# Mutating a minibinder against a Fulvivirga HPt domain-containing protein

The target is an HPt domain-containing protein from Fulvivirga.

Target sequence: MKQYTDLTYLQELTDNDEELIIQSLKRYFNSSSSQLQSLLKSTDEQDWEGIHNSAHSLFATTQIVGITDLAKALKDIQLLAREKRDFDQIEQDVKQANEIINHSYQEIQAHLDKLQNSQ

Starting binder: EEEEEEEEEEEEEEEEEEEKIEKAAVFVIWLVENYKEQNDDEEAIKDFLRRILRKVLRRLAKDSEDPEEVAEKLEELILKEMEEEEEEEQ

Modelled complex:
Amino acid sequence: MKQYTDLTYLQELTDNDEELIIQSLKRYFNSSSSQLQSLLKSTDEQDWEGIHNSAHSLFATTQIVGITDLAKALKDIQLLAREKRDFDQIEQDVKQANEIINHSYQEIQAHLDKLQNSQ
Amino acid sequence: EEEEEEEEEEEEEEEEEEEKIEKAAVFVIWLVENYKEQNDDEEAIKDFLRRILRKVLRRLAKDSEDPEEVAEKLEELILKEMEEEEEEEQ
Repeated sequence: MKQYTDLTYLQELTDNDEELIIQSLKRYFNSSSSQLQSLLKSTDEQDWEGIHNSAHSLFATTQIVGITDLAKALKDIQLLAREKRDFDQIEQDVKQANEIINHSYQEIQAHLDKLQNSQ
Repeated sequence: EEEEEEEEEEEEEEEEEEEKIEKAAVFVIWLVENYKEQNDDEEAIKDFLRRILRKVLRRLAKDSEDPEEVAEKLEELILKEMEEEEEEEQ
């Protein structure tokens, strides 16, 4: 059982306010999906600026829900895209990000189910 | 050469601090935008923003030698991101 997400950051910042946590998790779905699609498209087009900007946005988004396993990959993507080098490494890191982020959605949904079903 | 290693470590620590500030700015914006979707009262929105900012700044400032600089950077990032979102929606 792999779990990539960690809600500690959200719990500490909200003082365990379940409504705020629920809102943040729903925002994660929308933001990460849009940012991941932008990263994938920019990588396919070899758009260095788009790769950098999408990875930068994804870094903040994923760290809010505690996906620390992506921190280094997303930082490396940003650096390599800014320097316009090592595209094959970028492709490998983007593939990793895609896999982990998609896996995170079932974790996020499970968190939401628990919080919303406690009514 | 030892000085070069110290300078590289200091630059990495500054980049990590900026990343923490950026994450906090995104988080604040997420919560404020969600709050605004349900509340039109500007005074309530300001009170909500003030509460979230206090929590975030307290955590960011614990390890900072210059809490006012951290607060200024956070405010700047939040305002910049909010301007970009307003332009998108209009």

However plausible they seem, all structures and binding effects here are computed rather than measured.

## N34D and E37S

What do N34D and E37S do in the binder's first helix?

Prediction: The modelled interface is about as good as before, so neither is kept. Asn34 hydrogen-bonds to the target's Arg27 and Gln23 backbone, whereas Asp34 bonds only to Gln23. Ser37 gives up Glu37's marginal contact with Arg27.

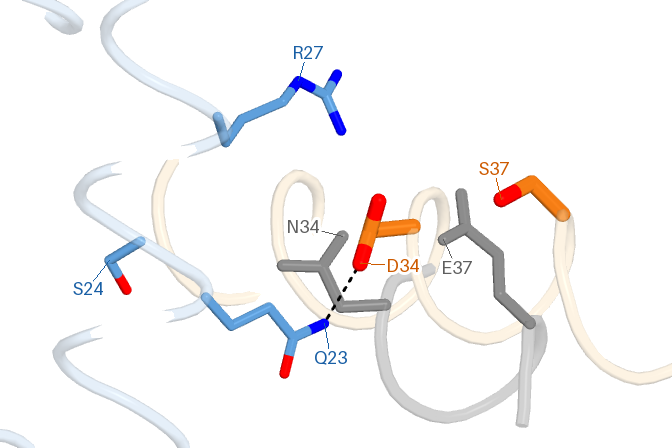
N34D and E37S beside target Gln23, Ser24 and Arg27, with old side chains gray, new ones orange and target residues blue. Here and below, any dashes link polar atoms that lie close in one sampled model; the text counts only contacts that most of the models share.

## K23L and F48R

How does the binder respond to K23L in its first helix and F48R in its second?

Prediction: The mutant ranks about level and is set aside. Leu23 retains Lys23's packing against target Tyr9 and Gln63, trading Ile64 for Ala60. Charged Arg48 loses Phe48's hydrophobic contact with target Leu20, while binder Lys55 gains a salt bridge to target Asp17.

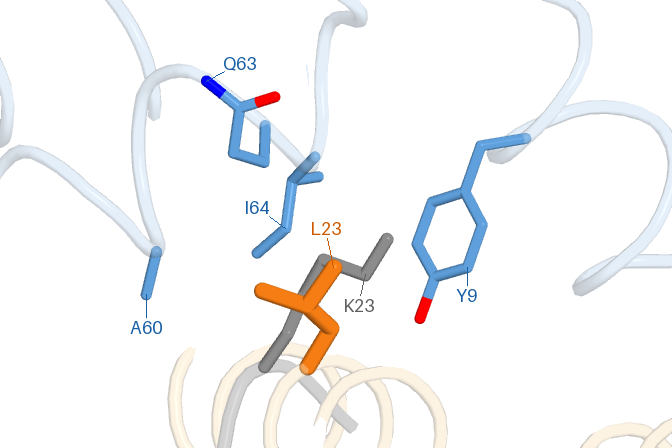
K23L with target Tyr9, Ala60, Gln63 and Ile64.

## A24Y and W30T

What follows from A24Y and W30T, both in the first helix?

Prediction: The mutant ranks lower and is dropped. Ala24 only grazes target Tyr9, but Trp30 spans target Arg27, Tyr28, Ser31, Thr61 and Ile64. Threonine is probably too small to cover that surface, though the mutant's placement is too uncertain to assign contacts.

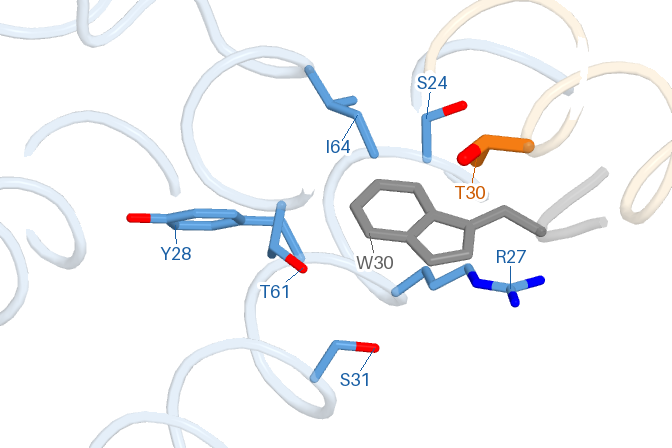
W30T with target Arg27, Tyr28, Ser31, Thr61 and Ile64.

## E16Y and W30I

And if the first helix carries E16Y and W30I?

Prediction: The modelled interaction gets weaker, and both are discarded. Again no reliable binding arrangement emerges. Glu16 hardly reaches target Lys75, so suspicion falls on position 30: isoleucine is hydrophobic but lacks tryptophan's broad, flat ring.

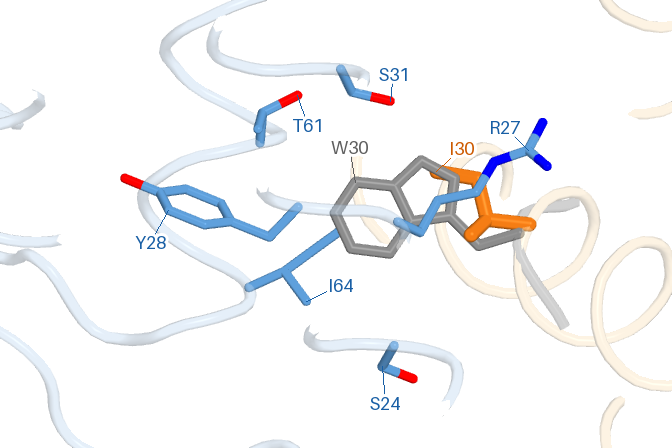
W30I, overlaid on the earlier design's pose, with target Arg27, Tyr28, Thr61 and Ile64.

## E22Q

Does E22Q, which removes a first-helix charge, matter?

Prediction: Predicted affinity holds roughly steady, and Glu22 stays. Its hydrogen bond to target His56 fades to a light touch with glutamine, and binder Asn34 loses its hydrogen bonds. These bonds appear dispensable here.

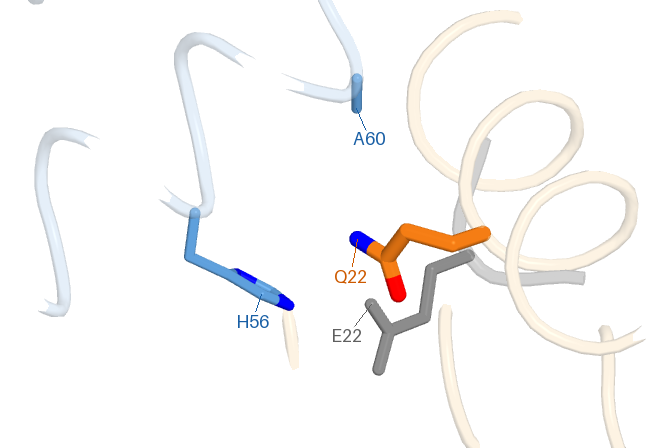
E22Q with target His56 and Ala60.

## K23L and F48Y

What happens when K23L is paired with F48Y?

Prediction: The modelled interface improves, making this the best design so far. Leu23 again meets target Tyr9, Ala60 and Gln63. Tyr48 exchanges packing on target Leu20 for a hydrogen bond to target Gln23, plausibly through its hydroxyl. Tyrosine thus outperforms arginine here, though leucine's own contribution remains unknown.

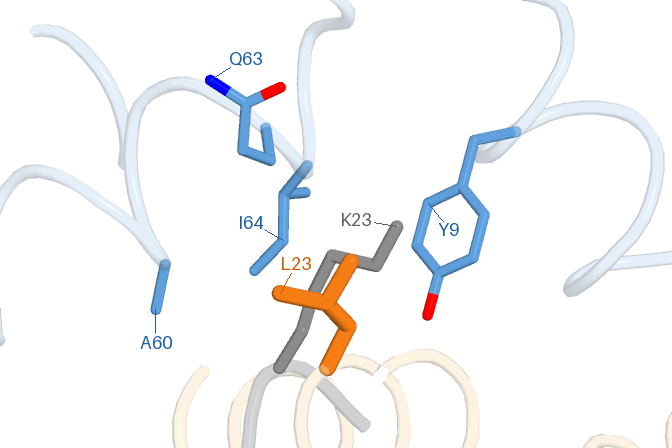
K23L with target Tyr9, Ala60, Gln63 and Ile64.

## I52Y and L60F

How does the second helix take I52Y and L60F?

Prediction: Predicted affinity falls, so neither is retained. Tyr52 rests on target Leu20 as Ile52 does, and position 60 remains peripheral, brushing target Tyr9 instead of Leu13. Binder Lys55 loses contact with target Thr14 and Leu20, perhaps because the bulkier rings disturb the helix's fit.

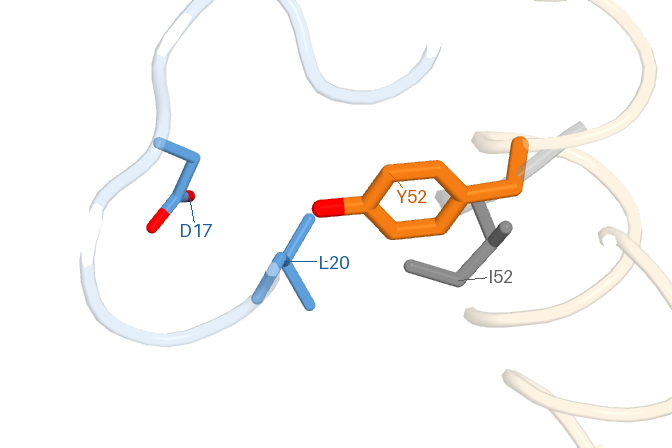
I52Y with target Asp17 and Leu20.

## V56A

What does V56A do by itself in the second helix?

Prediction: It is predicted to stabilize the complex and joins the best design so far. Both valine and alanine merely skim target Leu13, so direct contact explains little. Binder Glu22 regains its bond to target His56 and Leu23 reaches target Phe59, while other contacts lapse. Alanine may let the helices settle differently.

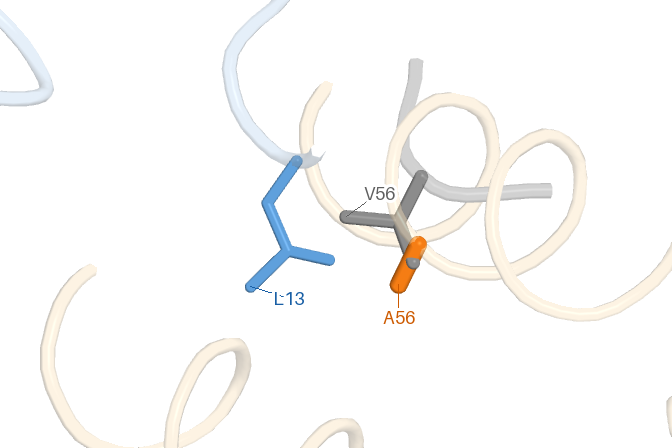
V56A with target Leu13.

## F27Y and W30N

What comes of F27Y and W30N in the first helix?

Prediction: The modelled interface deteriorates sharply, and the pair is rejected. Phe27 lies against target Leu10, Leu13 and Thr14; Tyr27 hydrogen-bonds to the target's Gln63 and Ile64 backbone as the binder shifts. Small, polar Asn30 keeps only Ile64 from tryptophan's patch, and binder Glu19 loses target Phe59 and Lys75. The new bonds apparently cannot compensate.

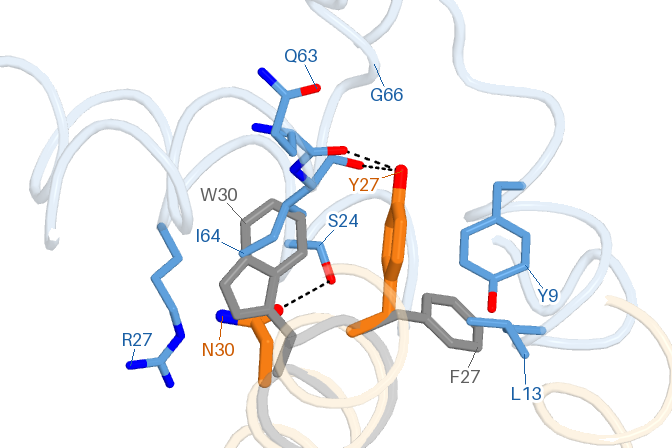
F27Y and W30N, with the old binder overlaid on the mutant's pose, beside target Tyr9, Leu13, Arg27, Gln63 and Ile64.

## L23I and K55H

How do L23I and K55H, one in each helix, fare?

Prediction: This mutant ranks higher and becomes the best design so far. Branched Ile23 exchanges target Phe59 for Ile64 while keeping Tyr9, Ala60 and Gln63. His55 hydrogen-bonds to the backbone of target Leu13, whereas Lys55 uses that of Thr14. Binder Glu33 also recovers its salt bridge to target Arg27. Either mutation could be responsible.

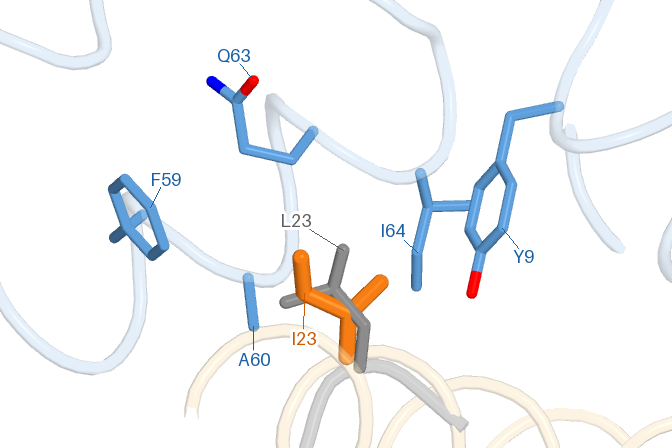
L23I with target Tyr9, Phe59, Ala60, Gln63 and Ile64.

## F27H and R59F

What about F27H in the first helix with R59F in the second?

Prediction: The modelled interaction gets much weaker, and neither carries forward. His27 gains a hydrogen bond to target Ser24 but puts a polar ring against Leu10 and Leu13. Phe59 preserves Arg59's packing on target Tyr9, Glu12 and Leu13 but cannot form its salt bridge to Glu12. Both mismatches may contribute.

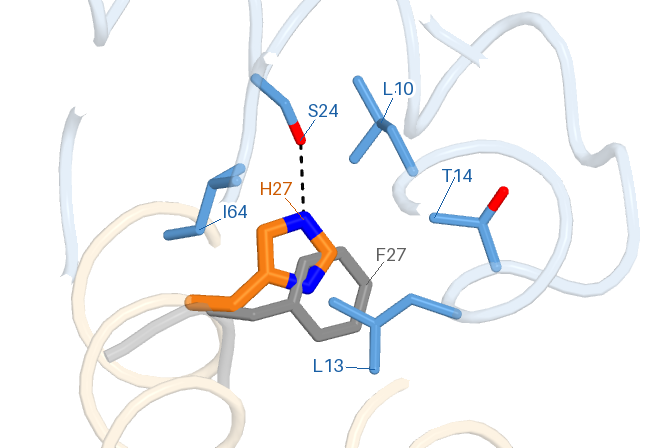
F27H with target Leu10, Leu13, Thr14, Ser24 and Ile64.

## I23F and Q38R

Where do I23F and Q38R, in the first helix, leave the design?

Prediction: The mutant ranks far lower and is abandoned. Neither Gln38 nor Arg38 steadily touches the target, which points toward position 23. Phe23 reaches target Leu13 but loses Ala60 and Ile64, and binder Glu19, Glu22 and Val26 each lose a contact. The ring may be too bulky.

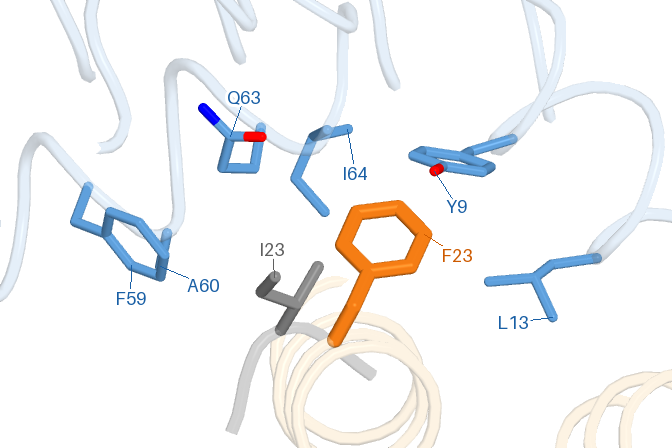
I23F with target Tyr9, Leu13, Ala60, Gln63 and Ile64.

## A24L and W30L

What is the effect of A24L and W30L in the first helix?

Prediction: Predicted affinity falls steeply, so both are dropped. Leu24 adds packing on target Leu13, but Leu30 touches only target Arg27, surrendering most of tryptophan's patch and its hydrogen bond to Ser31. Hydrophobicity alone seems insufficient at position 30.

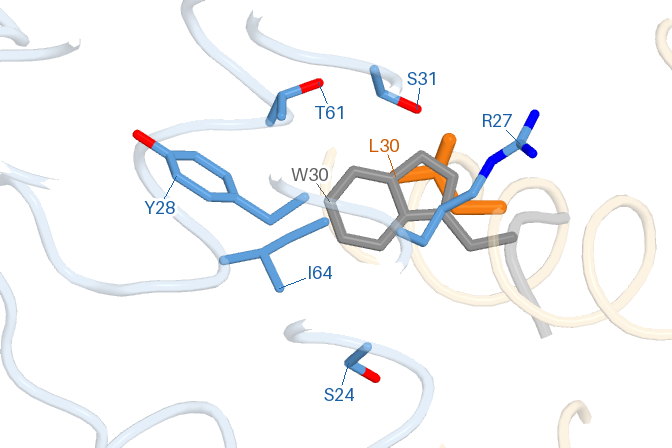
W30L with target Arg27, Tyr28, Ser31, Thr61 and Ile64.

## E22D and I52Q

How do the two helices respond to E22D and I52Q?

Prediction: The pair is predicted to destabilize the complex greatly and is not adopted. Shorter Asp22 still hydrogen-bonds to target His56. Polar Gln52, however, lets go of target Leu20, as does binder Leu31, and binder Arg51 loses its salt bridge to target Asp17. Lost hydrophobic packing is the likelier cause.

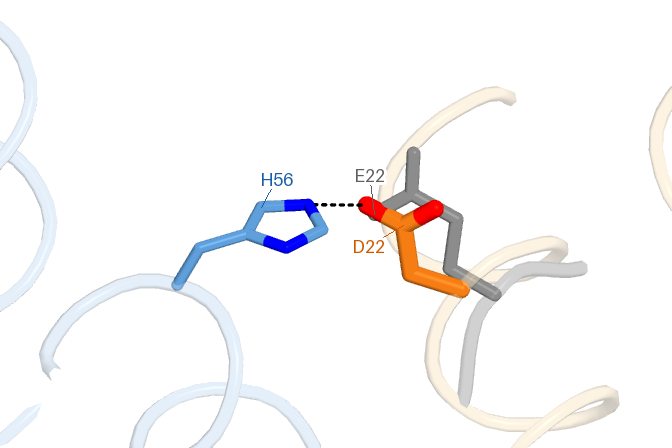
E22D with target His56.

## E19P and I23P

What do E19P and I23P bring to the first helix?

Prediction: The modelled interface deteriorates, and the best design so far stands. Pro19 loses Glu19's packing on target Phe59 and salt bridge to Lys75. Pro23 keeps target Ala60 and Gln63 but not Tyr9 or Ile64. Lacking a backbone amide hydrogen, proline may also distort the helix.

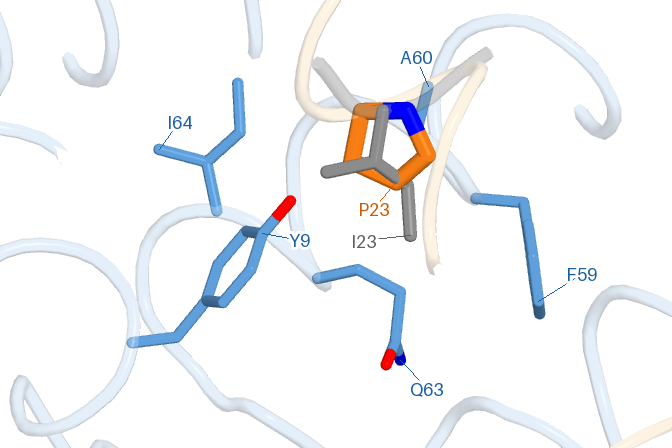
I23P with target Tyr9, Ala60, Gln63 and Ile64.

## V26A and R59I

What results from V26A in the first helix and R59I in the second?

Prediction: The modelled interaction becomes far weaker, and both are discarded. Smaller Ala26 keeps target Ala60 but no longer reaches Ile64. Ile59 still touches target Glu12 but loses the salt bridge and the packing on Tyr9 and Leu13. Both losses probably count.

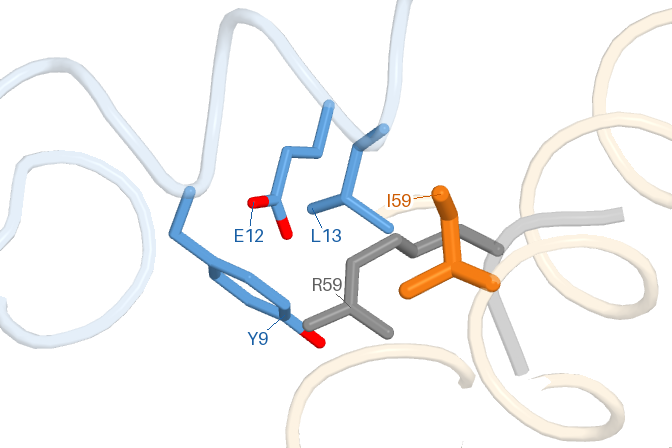
R59I with target Tyr9, Glu12 and Leu13.

## The best design overall

The best design carries K23I, F48Y, K55H and V56A. It ranks far higher than the start, with a confidently predicted interface.

Final binder: EEEEEEEEEEEEEEEEEEEKIEIAAVFVIWLVENYKEQNDDEEAIKDYLRRILRHALRRLAKDSEDPEEVAEKLEELILKEMEEEEEEEQ

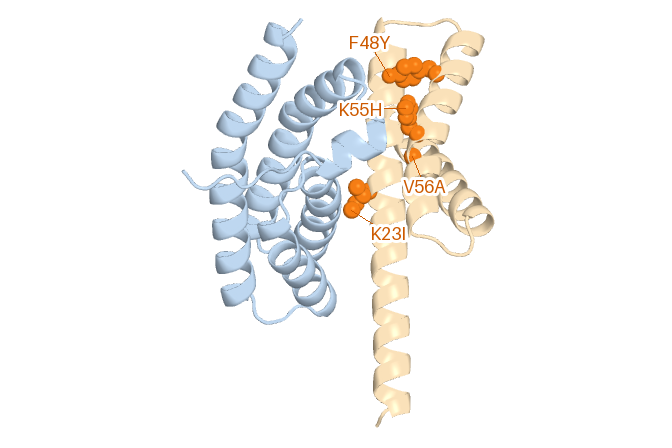
The whole final complex, with the target pale blue, the binder pale orange and side chains that differ from the start as orange spheres.

## What this target wants

The predictions favor a hydrophobic face on the binder's first helix. Trp30 spreads across target Arg27, Tyr28, Thr61 and Ile64, and every mutant replacing it ranks lower, although each carries a second mutation. Position 27 appears to suit a nonpolar ring against target Leu10 and Leu13. Positions 23 and 26 suit medium aliphatic side chains against target Ala60 and Ile64, while Leu31 and second-helix Ile52 cover target Leu20.

Around this core, the favored design pairs binder Glu19, Glu33, Arg51 and Arg59 with target Lys75, Arg27, Asp17 and Glu12, respectively, and His55 bonds to the target's backbone. Alanine is preferred to valine at 56, and tyrosine to arginine at 48, although Tyr48 is not among the final design's main contacts.

The predictions argue against smaller side chains at 26 and 30, polar ones at 27 and 52, bulky rings at 23 and 52, losing the charge at 59, and prolines in the binding helix.